# Supplementary Note: Antibody Fv Variants Against Fibronectin Type-III Domain Containing Protein 3a

The target is fibronectin type-III domain containing protein 3a, and the binder is an antibody Fv with a heavy chain (HC) and a light chain (LC), each numbered sequentially as shown.

Target sequence: GSSGSSGVVEFTTCPDKPGIPVKPSVKGKIHSHSFKITWDPPKDNGGATINKYVVEMAEGSNGNKWEMIYSGATREHLCDRLNPGCFYRLRVYCISDGGQSAVSESLLVQTPAVSGPSSG

Starting design: VH: EVQLVESGGGLVQPGGSLRLSCVASGLNIDDYEISWVRQAPGKGLEWVSAINGRIDEIYYSDSVKGRFTISRDSSMNTLYLQMDSLRVEDTAVYFCARDRDDEDSPYWWDSDAFEYWGQGTLVTVSS VL: QSVVTQPPSVSAAPGQKVTISCSGGSFNIGQHDVSWYQQLPGTAPKLLIYDNDKRLSGIPDRFSGSKSGTSATLDITGLQTGDEADYYCGTLDDNGTPSVFGGGTKLTVL

Modelled complex:
Amino acid sequence: GSSGSSGVVEFTTCPDKPGIPVKPSVKGKIHSHSFKITWDPPKDNGGATINKYVVEMAEGSNGNKWEMIYSGATREHLCDRLNPGCFYRLRVYCISDGGQSAVSESLLVQTPAVSGPSSG
Amino acid sequence: EVQLVESGGGLVQPGGSLRLSCVASGLNIDDYEISWVRQAPGKGLEWVSAINGRIDEIYYSDSVKGRFTISRDSSMNTLYLQMDSLRVEDTAVYFCARDRDDEDSPYWWDSDAFEYWGQGTLVTVSS
Amino acid sequence: QSVVTQPPSVSAAPGQKVTISCSGGSFNIGQHDVSWYQQLPGTAPKLLIYDNDKRLSGIPDRFSGSKSGTSATLDITGLQTGDEADYYCGTLDDNGTPSVFGGGTKLTVL
């Protein structure tokens, strides 16, 4: 067979921002002080591999003081050190070489209350 | 390789007490959630209690809350169920059971399906 | 009384198919995965299906599970006399008792 090489100048397009991840969901038992969430990758990664996911959490059913609680490559996180009987909101975004996605819809979770006072 | 062996069952009168043991081998009980599940003669399965050693949480069914106490002894790799104020309705075979490993999760120890079971110990509450 | 219900019994001839249902609500089956257990007489339960539809290693593919809304089903095809047993579904519940079983279904192979 013939061989040949040429000085081909390769052009690659810059990746776009990744799409929004799907709203996270609870995985497994909701414990009094913790629960796990999982999420799926975005349907459109913008032409680049997702480097990591970021999870933010706000306390309260209408809470808006979002704090980052996870940054990493896996799509599952144990939200821990929580208070019983409280509401938490959770949302996810992802990051690739193309940039940062918008945040997902938020998930609302309520931790179980501890048992009420002993009657006796 | 994983084994759970229950003991401590027997005959007791209503209002009495009994302590069940579940000795584990092939696993460290501090790393897993382990449950007690009971089955009255001719009846179905009823989840009773669990202790999760990884996150230090304890759970009880409403039917036993306030009467039963689950605990563990790490040095003996043994789970206990202290049963107080026993009623005829507590008559059952008591199994100890452990959740399946979720090998695809960084939280492999936190699954919701019972893969490993002991053979059970019979508790009879009769006057 | 279980918050998750199953028919008390089902029966069919060898080689036939049966479906065992497991009915619950939004705080259990509606939010959580379902597992299925087989209990032969005089033995401890044996896990068959986890995560609604996944078979444990070594379980024949004639056992299959599914979930829709607040209900789950176990299908057993090609029935054998050795399948005669009690079957239980299990799941989590966000209210009250955190782990629950259905009431059980006795399968008779005629």

Structures and binding effects alike are computed, the effects being judged from the predicted complexes and their interfaces; nothing here is measured.

## Light-chain loops CDR-L1 and CDR-L3

Trial 1 makes the swaps LC H32Y/L92D in the starting design, which is the first working design. H32, in CDR-L1, only brushes the target's G28, while L92, in CDR-L3, packs against the target's G28 and K29. The variant ranks far worse, and the working design stays as it is. The prediction no longer settles on a placement for the binder, so there are no new contacts to read. L92D gives up a greasy side chain, which may cost the packing, although its negative charge could have suited K29; the pair leaves the two effects unseparated.

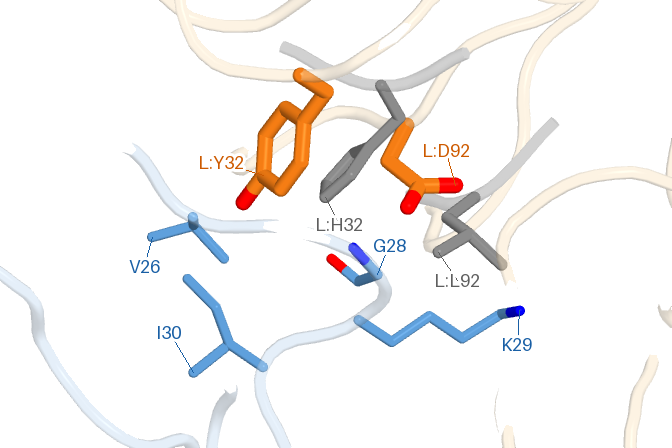
Trial 1, LC H32Y/L92D, near target residues V26, G28, K29 and I30, with the old side chains in gray, the new ones in orange and the target in blue. Here and below, any dashes link polar atoms that lie close in one sampled model; the description keeps to bonds found in a majority of the models.

## CDR-H3 and the facing CDR-L3

Trial 2 combines HC R100K/P106L with LC N95S/T97V. Of the four old residues, all in the third CDR loops, only HC P106 comes near the target, grazing E76. Computed binding goes up, and all four swaps are carried forward. The pose shifts: HC L106 now packs on the target's T74 and its backbone hydrogen-bonds to E76, while LC V97 packs on P112 and its backbone hydrogen-bonds to K29. HC K100 still has no steady contact, and LC S95 sits near I30. Elsewhere, HC D102 forms a salt bridge with K36, HC S105 hydrogen-bonds to K36, and the backbones of LC G96 and the target's I30 pair. The added nonpolar surface of L106 and V97 probably helps, though the four swaps are not separated.

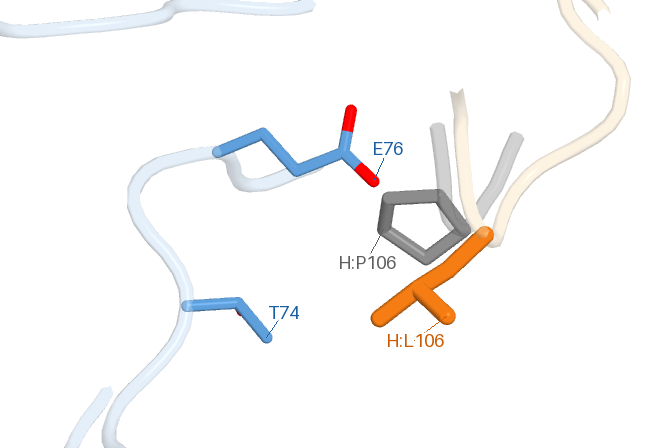
Trial 2, HC P106L, near target residues T74 and E76.

Trial 3 tests HC E33I/D112M with LC L92M. In the working design, HC E33 (CDR-H1) packs on the target's K29 and forms a salt bridge with it, HC D112 (CDR-H3) sits near G28, and LC L92 packs on K29. This set is expected to hurt binding badly, and none of it is kept. No dependable pose emerges. One likely contributor is E33I, since isoleucine has no charge to offer the lysine, but the trial cannot assign the loss to any one swap.

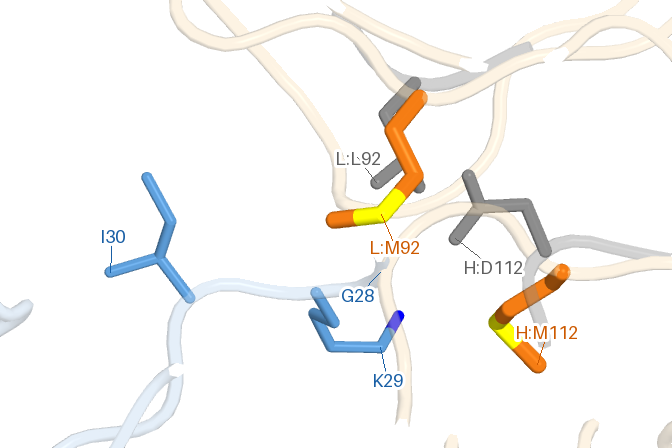
Trial 3, LC L92M and HC D112M, laid onto the earlier design's pose near target residues G28, K29 and I30.

Trial 4 pairs HC W109F with LC G96F. W109, in CDR-H3, packs on the target's H31, K36 and L78; G96, in CDR-L3, makes a backbone-to-backbone hydrogen bond with I30. Computed binding falls sharply and the working design is unchanged. The model finds no reliable placement. Phenylalanine keeps an aromatic ring at 109, whereas at 96 it adds bulk where glycine has no side chain, which may crowd the contact with I30. The pairing leaves this unproven.

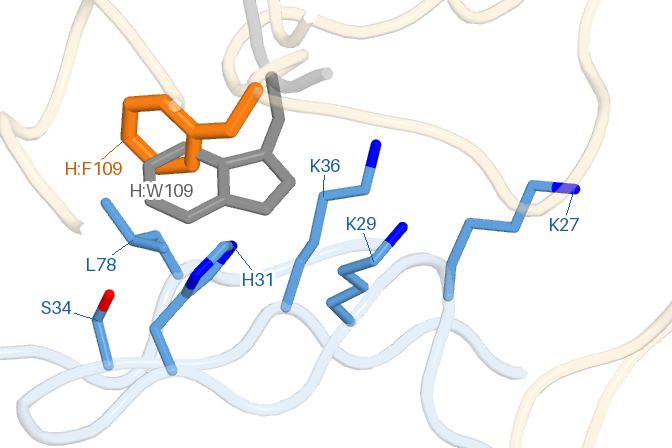
Trial 4, HC W109F, near target residues K27, K29, H31, S34, K36 and L78.

## CDR-H2 alongside CDR-H3

Trial 5 trims two heavy-chain residues, I58A/S105G. The backbone of I58 (CDR-H2) hydrogen-bonds to the target's S115, and its side chain packs on P117 and S118; S105 (CDR-H3) hydrogen-bonds to K36 and E76. The variant ranks worse, and neither swap is kept. A58 has no steady contact and G105 merely approaches E76. HC D110 gains packing on K36, but HC D102 now lies close to E76, a like charge. The smaller side chains probably reach too little of the target, with the shares of the two swaps unknown.

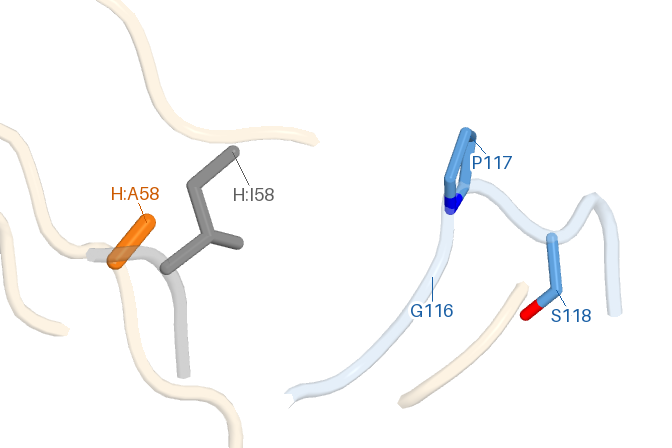
Trial 5, HC I58A, near target residues G116, P117 and S118.

Trial 6 brings together HC E33I/I55P/Y107R and LC L92I. E33 packs on and salt-bridges the target's K29, I55 (CDR-H2) packs on H31, Y107 (CDR-H3) packs on K36, E76, H77 and L78, and LC L92 packs on K29. Predicted binding is far weaker, so the working design stands. No pose can be trusted. Y107R replaces an aromatic ring with a positive charge near K36, a plausible source of repulsion, but four simultaneous swaps obscure its share.

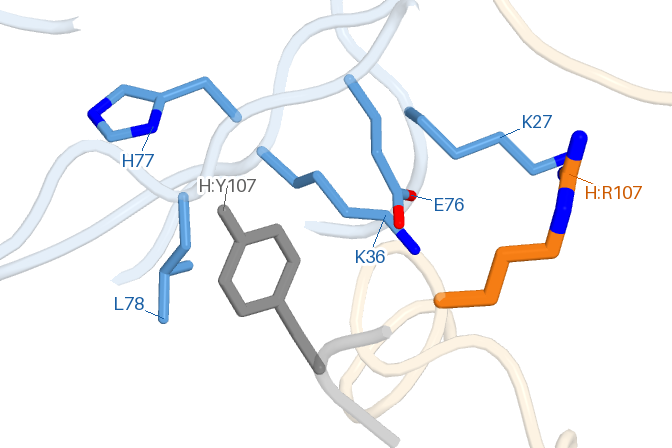
Trial 6, HC Y107R, laid onto the earlier design's pose near target residues K27, K36, E76, H77 and L78.

Trial 7 swaps HC I55L/S105G/L106N and LC G96R. The old residues respectively pack on the target's H31; hydrogen-bond to K36 and E76; pack on T74 with a backbone hydrogen bond to E76; and pair backbone to backbone with I30. The result ranks far worse and nothing is carried forward. The predicted complex loses its definition. G96R puts a long, charged side chain where there was none, which may disturb the contact with I30, though any of the four could contribute.

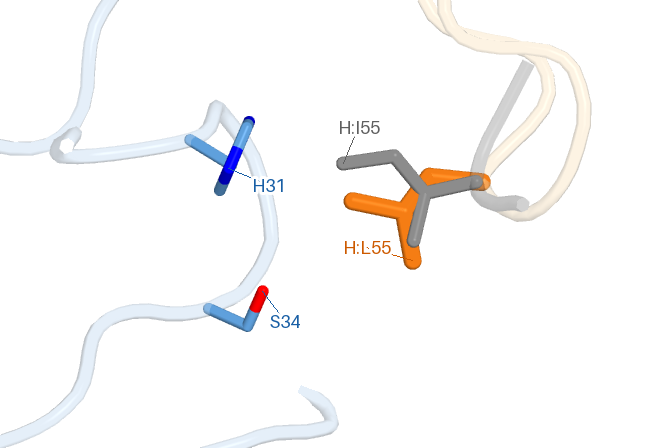
Trial 7, HC I55L, near target residues H31 and S34.

## The 109 position and CDR-L3

Trial 8 makes HC W109Y with LC S99N. W109 packs on the target's H31, K36 and L78, while S99 (CDR-L3) only comes near K29. The variant ranks better, and both swaps join the working design. N99 now hydrogen-bonds to K29, a reasonable gain from a larger polar side chain. Y109, however, shows no steady contact in this model, so the contacts do not explain what it contributes.

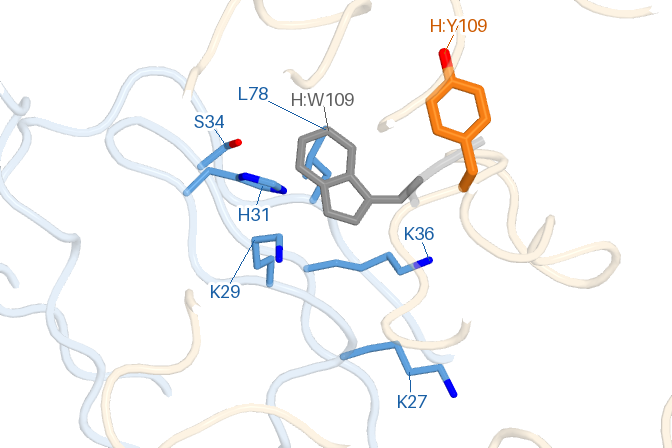
Trial 8, HC W109Y, near target residues K27, K29, H31, S34, K36 and L78.

Trial 9 changes two CDR-L3 residues, LC L92R/G96Y. L92 packs on the target's K29, and G96 holds its backbone-to-backbone hydrogen bond with I30. The pair is expected to hurt binding severely, and the working design is retained. The binder has no well-defined position in the prediction. L92R would set a positive charge near K29, a likely mismatch, but G96Y also adds bulk and the two are not tested apart.

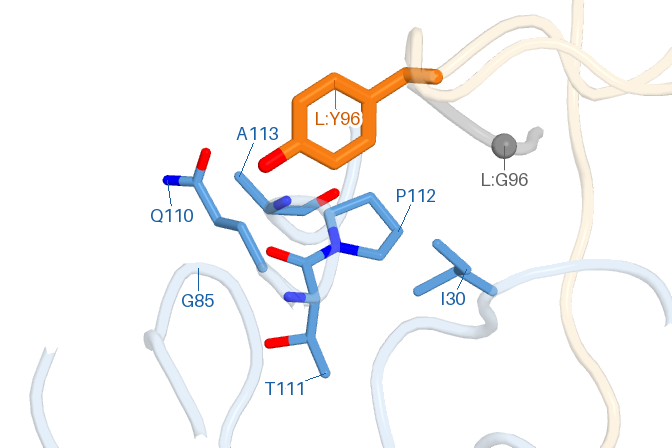
Trial 9, LC G96Y, laid onto the earlier design's pose near target residues I30, G85, Q110, T111, P112 and A113.

## Polar contacts in CDR-H2 and CDR-H3

Trial 10 introduces HC E57N/S105N. E57 (CDR-H2) packs on the target's H31 and S32 and hydrogen-bonds to the backbone of S32 and H33; S105 hydrogen-bonds to K36 and E76. Computed binding drops by a large margin, and both swaps are dropped. The pose moves, leaving N57 and N105 without steady contacts. HC E33 loses its packing on K29, and HC I55 and Y59 lose their contacts with H31. A new salt bridge from HC D112 to K27, a backbone pairing of LC Q31 with V26 and packing of LC L92 on G28 do not compensate. Asparagine is shorter than glutamate and uncharged, which may explain part of the loss.

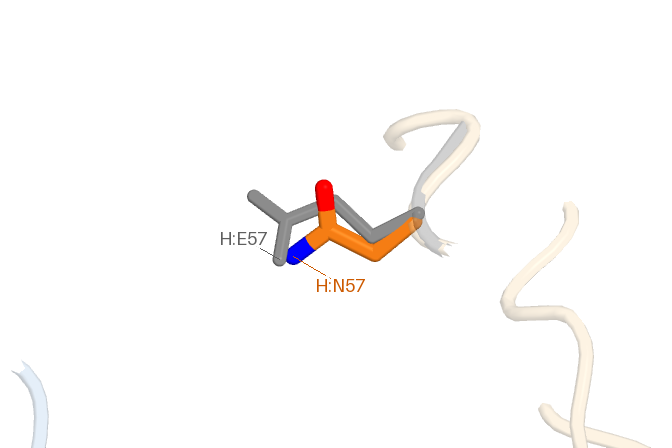
Trial 10, HC E57N, with the old binder laid onto the new pose and no target residue close enough to be drawn.

Trial 11 combines HC N52T/D104E/Y107P with LC S95E. HC N52 lies near the target's H31, HC D104 near E76 and LC S95 near I30; HC Y107 does much more, packing on K36, E76, H77 and L78 and hydrogen-bonding to H77. The set ranks far worse and is not kept. No stable arrangement is predicted. Proline has neither the aromatic ring nor the hydroxyl of tyrosine, so Y107P is a likely contributor, though not an isolated one.

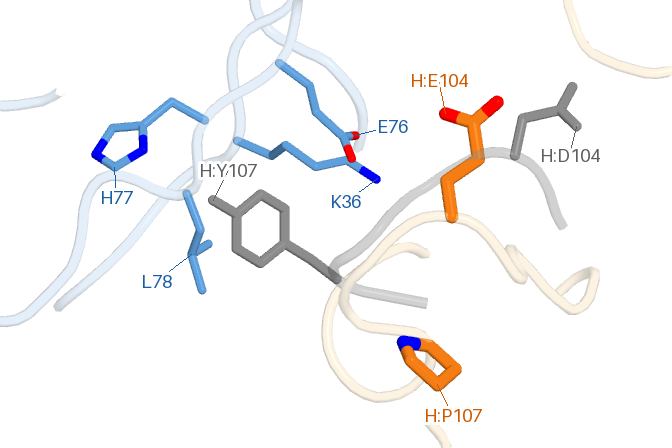
Trial 11, HC Y107P/D104E, laid onto the earlier design's pose near target residues K36, E76, H77 and L78.

## Loop residues at the edge of the contact

Trial 12 swaps HC D101L/D112G and LC P98A, three residues with no steady target contact. Computed binding goes up, and all three are carried forward. L101 and A98 still touch nothing steadily, and G112 only nears the target's K29. The changes lie elsewhere: HC Y109 packs on K29, the backbone of HC D110 pairs with that of K29, and HC E33 exchanges its packing on K29 for a hydrogen bond to H31. HC Y59 and D110 lose hydrogen bonds to H31. The contacts do not show which swap matters.

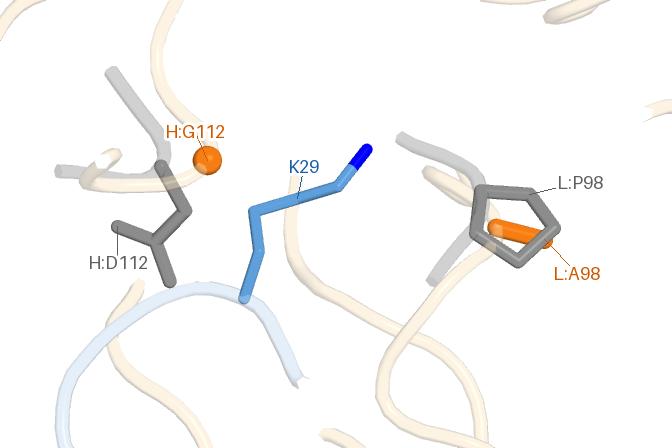
Trial 12, HC D112G and LC P98A, near target residue K29.

Trial 13 makes HC E115D with LC D33Y. E115 (CDR-H3) has no steady contact, while D33 (CDR-L1) packs on the target's K27 and forms a salt bridge with it. The variant ranks better, and both swaps are kept. D115 remains out of contact. Y33 still packs on K27 without the salt bridge, and HC D102 now forms one with that lysine, perhaps making up for the lost charge. LC K54 also lies near K27, an unfavorable like charge.

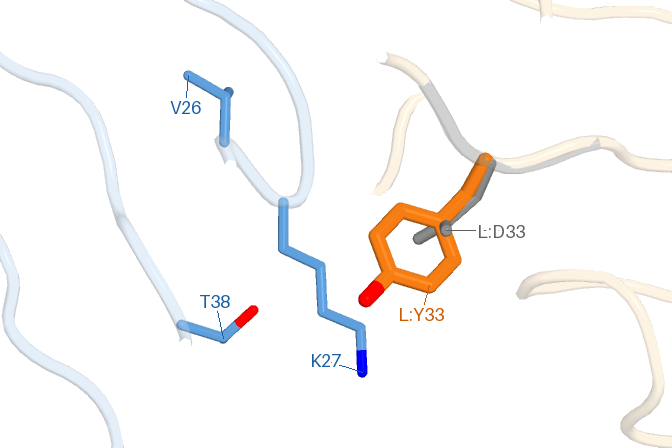
Trial 13, LC D33Y, near target residues V26, K27 and T38.

## CDR-H2 and CDR-L2

Trial 14 tries HC Y59D with LC D51Q. Y59 (CDR-H2) packs on the target's H31, and D51 (CDR-L2) forms a salt bridge with K27. Predicted binding is far weaker, and the working design remains in place. D59 hydrogen-bonds to H31, but Q51 has no steady contact. HC E57 trades its contacts with S32 for packing on H33 and a hydrogen bond to S34, HC Y60 packs on S115, and HC E33 loses its hydrogen bond to H31. Neutral glutamine cannot replace the salt bridge to K27, a probable part of the cost.

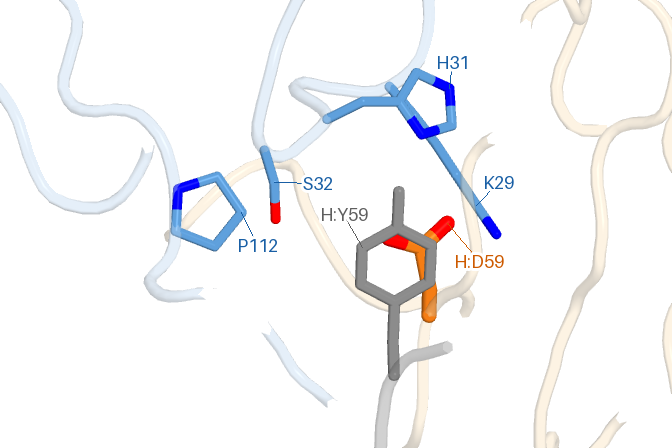
Trial 14, HC Y59D, near target residues K29, H31, S32 and P112.

Trial 15 joins HC I58M/Y59L/G112E with LC K54W. HC I58 sits near the target's S115 and S118, Y59 packs on H31, G112 is near K29, and LC K54 lies near the like-charged K27. The set ranks worse and is set aside. The pose shifts. E112 packs on G28 and K29 and salt-bridges K29, L59 packs on K29, and M58 and W54 have no steady contact. HC E57 gains a hydrogen bond to H31, LC F27 packs on the target's L108, and LC Q31 pairs with V26 through their backbones. In return, HC E33 and I55 lose their H31 contacts and E57 its bond to the S32 backbone. The new salt bridge apparently does not outweigh these losses.

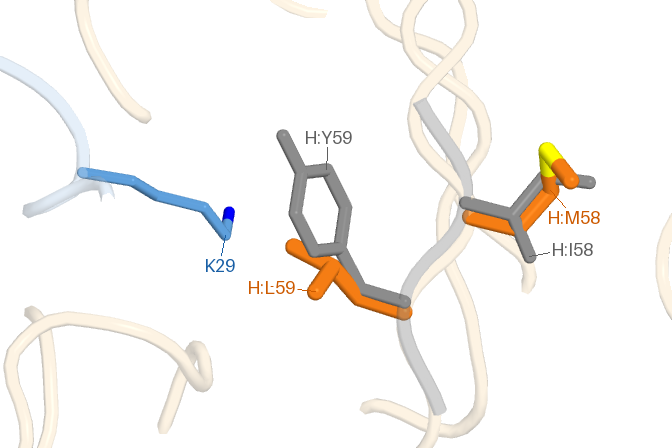
Trial 15, HC Y59L/I58M, with the old binder laid onto the new pose near target residue K29.

Trial 16 makes HC E57D/S105G. E57 packs on the target's H31 and S32 and hydrogen-bonds to the S32 backbone and to H33; S105 hydrogen-bonds to K36 and E76. The pair is expected to hurt binding, and neither swap is kept. D57 holds on to S32 through hydrogen bonds but loses the packing and H33, and G105 only nears E76. New packing by HC E33 on K29, I58 on P117 and Y59 on P112 does not offset this. Aspartate keeps the charge but is shorter, which may limit its reach.

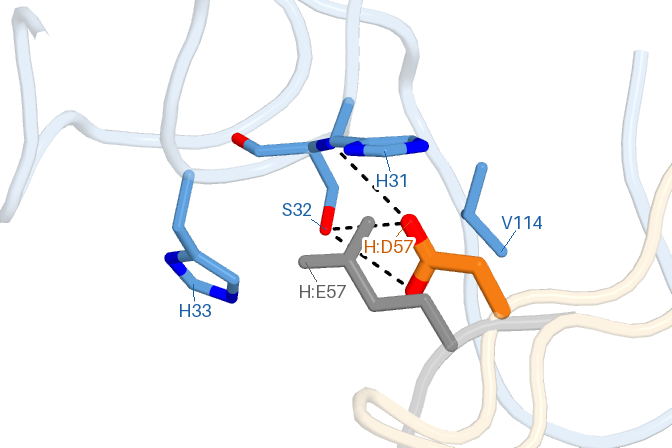
Trial 16, HC E57D, near target residues H31, S32, H33 and V114.

## The final complex

The best design overall is the one reached in trial 13, and it ranks far better than the start. It carries HC R100K/D101L/P106L/W109Y/D112G/E115D and LC D33Y/N95S/T97V/P98A/S99N.

Final design: VH: EVQLVESGGGLVQPGGSLRLSCVASGLNIDDYEISWVRQAPGKGLEWVSAINGRIDEIYYSDSVKGRFTISRDSSMNTLYLQMDSLRVEDTAVYFCARDKLDEDSLYWYDSGAFDYWGQGTLVTVSS VL: QSVVTQPPSVSAAPGQKVTISCSGGSFNIGQHYVSWYQQLPGTAPKLLIYDNDKRLSGIPDRFSGSKSGTSATLDITGLQTGDEADYYCGTLDDSGVANVFGGGTKLTVL

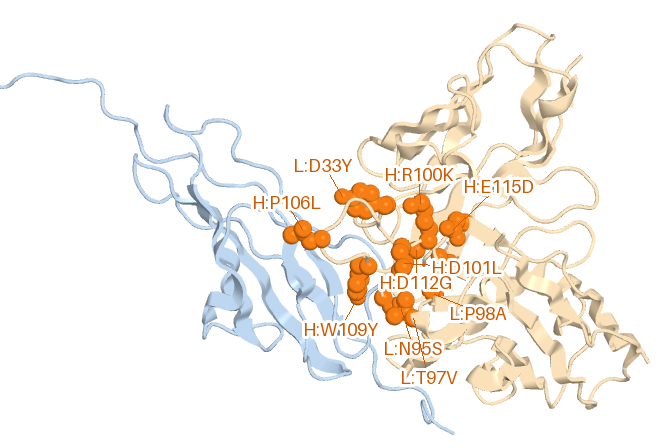
The whole final complex, with the target in pale blue, the binder in pale orange and the side chains that differ from the start as orange spheres.

## What this target wants from a binder

The predictions favor acids facing the target's lysines: HC E33 at K29, HC D102 at K27 and K36, and LC D51 at K27. Not every acid is needed, since LC D33Y sits in a better-ranked pair and HC G112E in a worse one despite its new salt bridge.

HC Y107 and Y109 favor tyrosine. Both span several target residues in the final model, and arginine or proline at 107 appears only in failing sets. At 109, tyrosine arrives in a successful pair and phenylalanine in a failing one, so the value of the hydroxyl is unsettled.

In CDR-H2, E57 is best left as glutamate: both shorter replacements rank worse, each alongside a change at S105. I55 and Y59 support the contact with H31, and no replacement at either is favored. S105 appears to want its small polar side chain, as glycine and asparagine both occur only in losing sets.

Nonpolar residues suit HC 106 and LC 97. LC L92 is best kept, since aspartate, methionine, isoleucine and arginine all fail there, though always in company. LC G96 likewise favors glycine over phenylalanine, arginine or tyrosine.

The things to avoid, then, are new positive charge near the lysines, bulk at LC G96, and the loss of HC E33 or LC D51. Because every trial combines swaps, these remain leanings of the predictions rather than proven rules for single positions.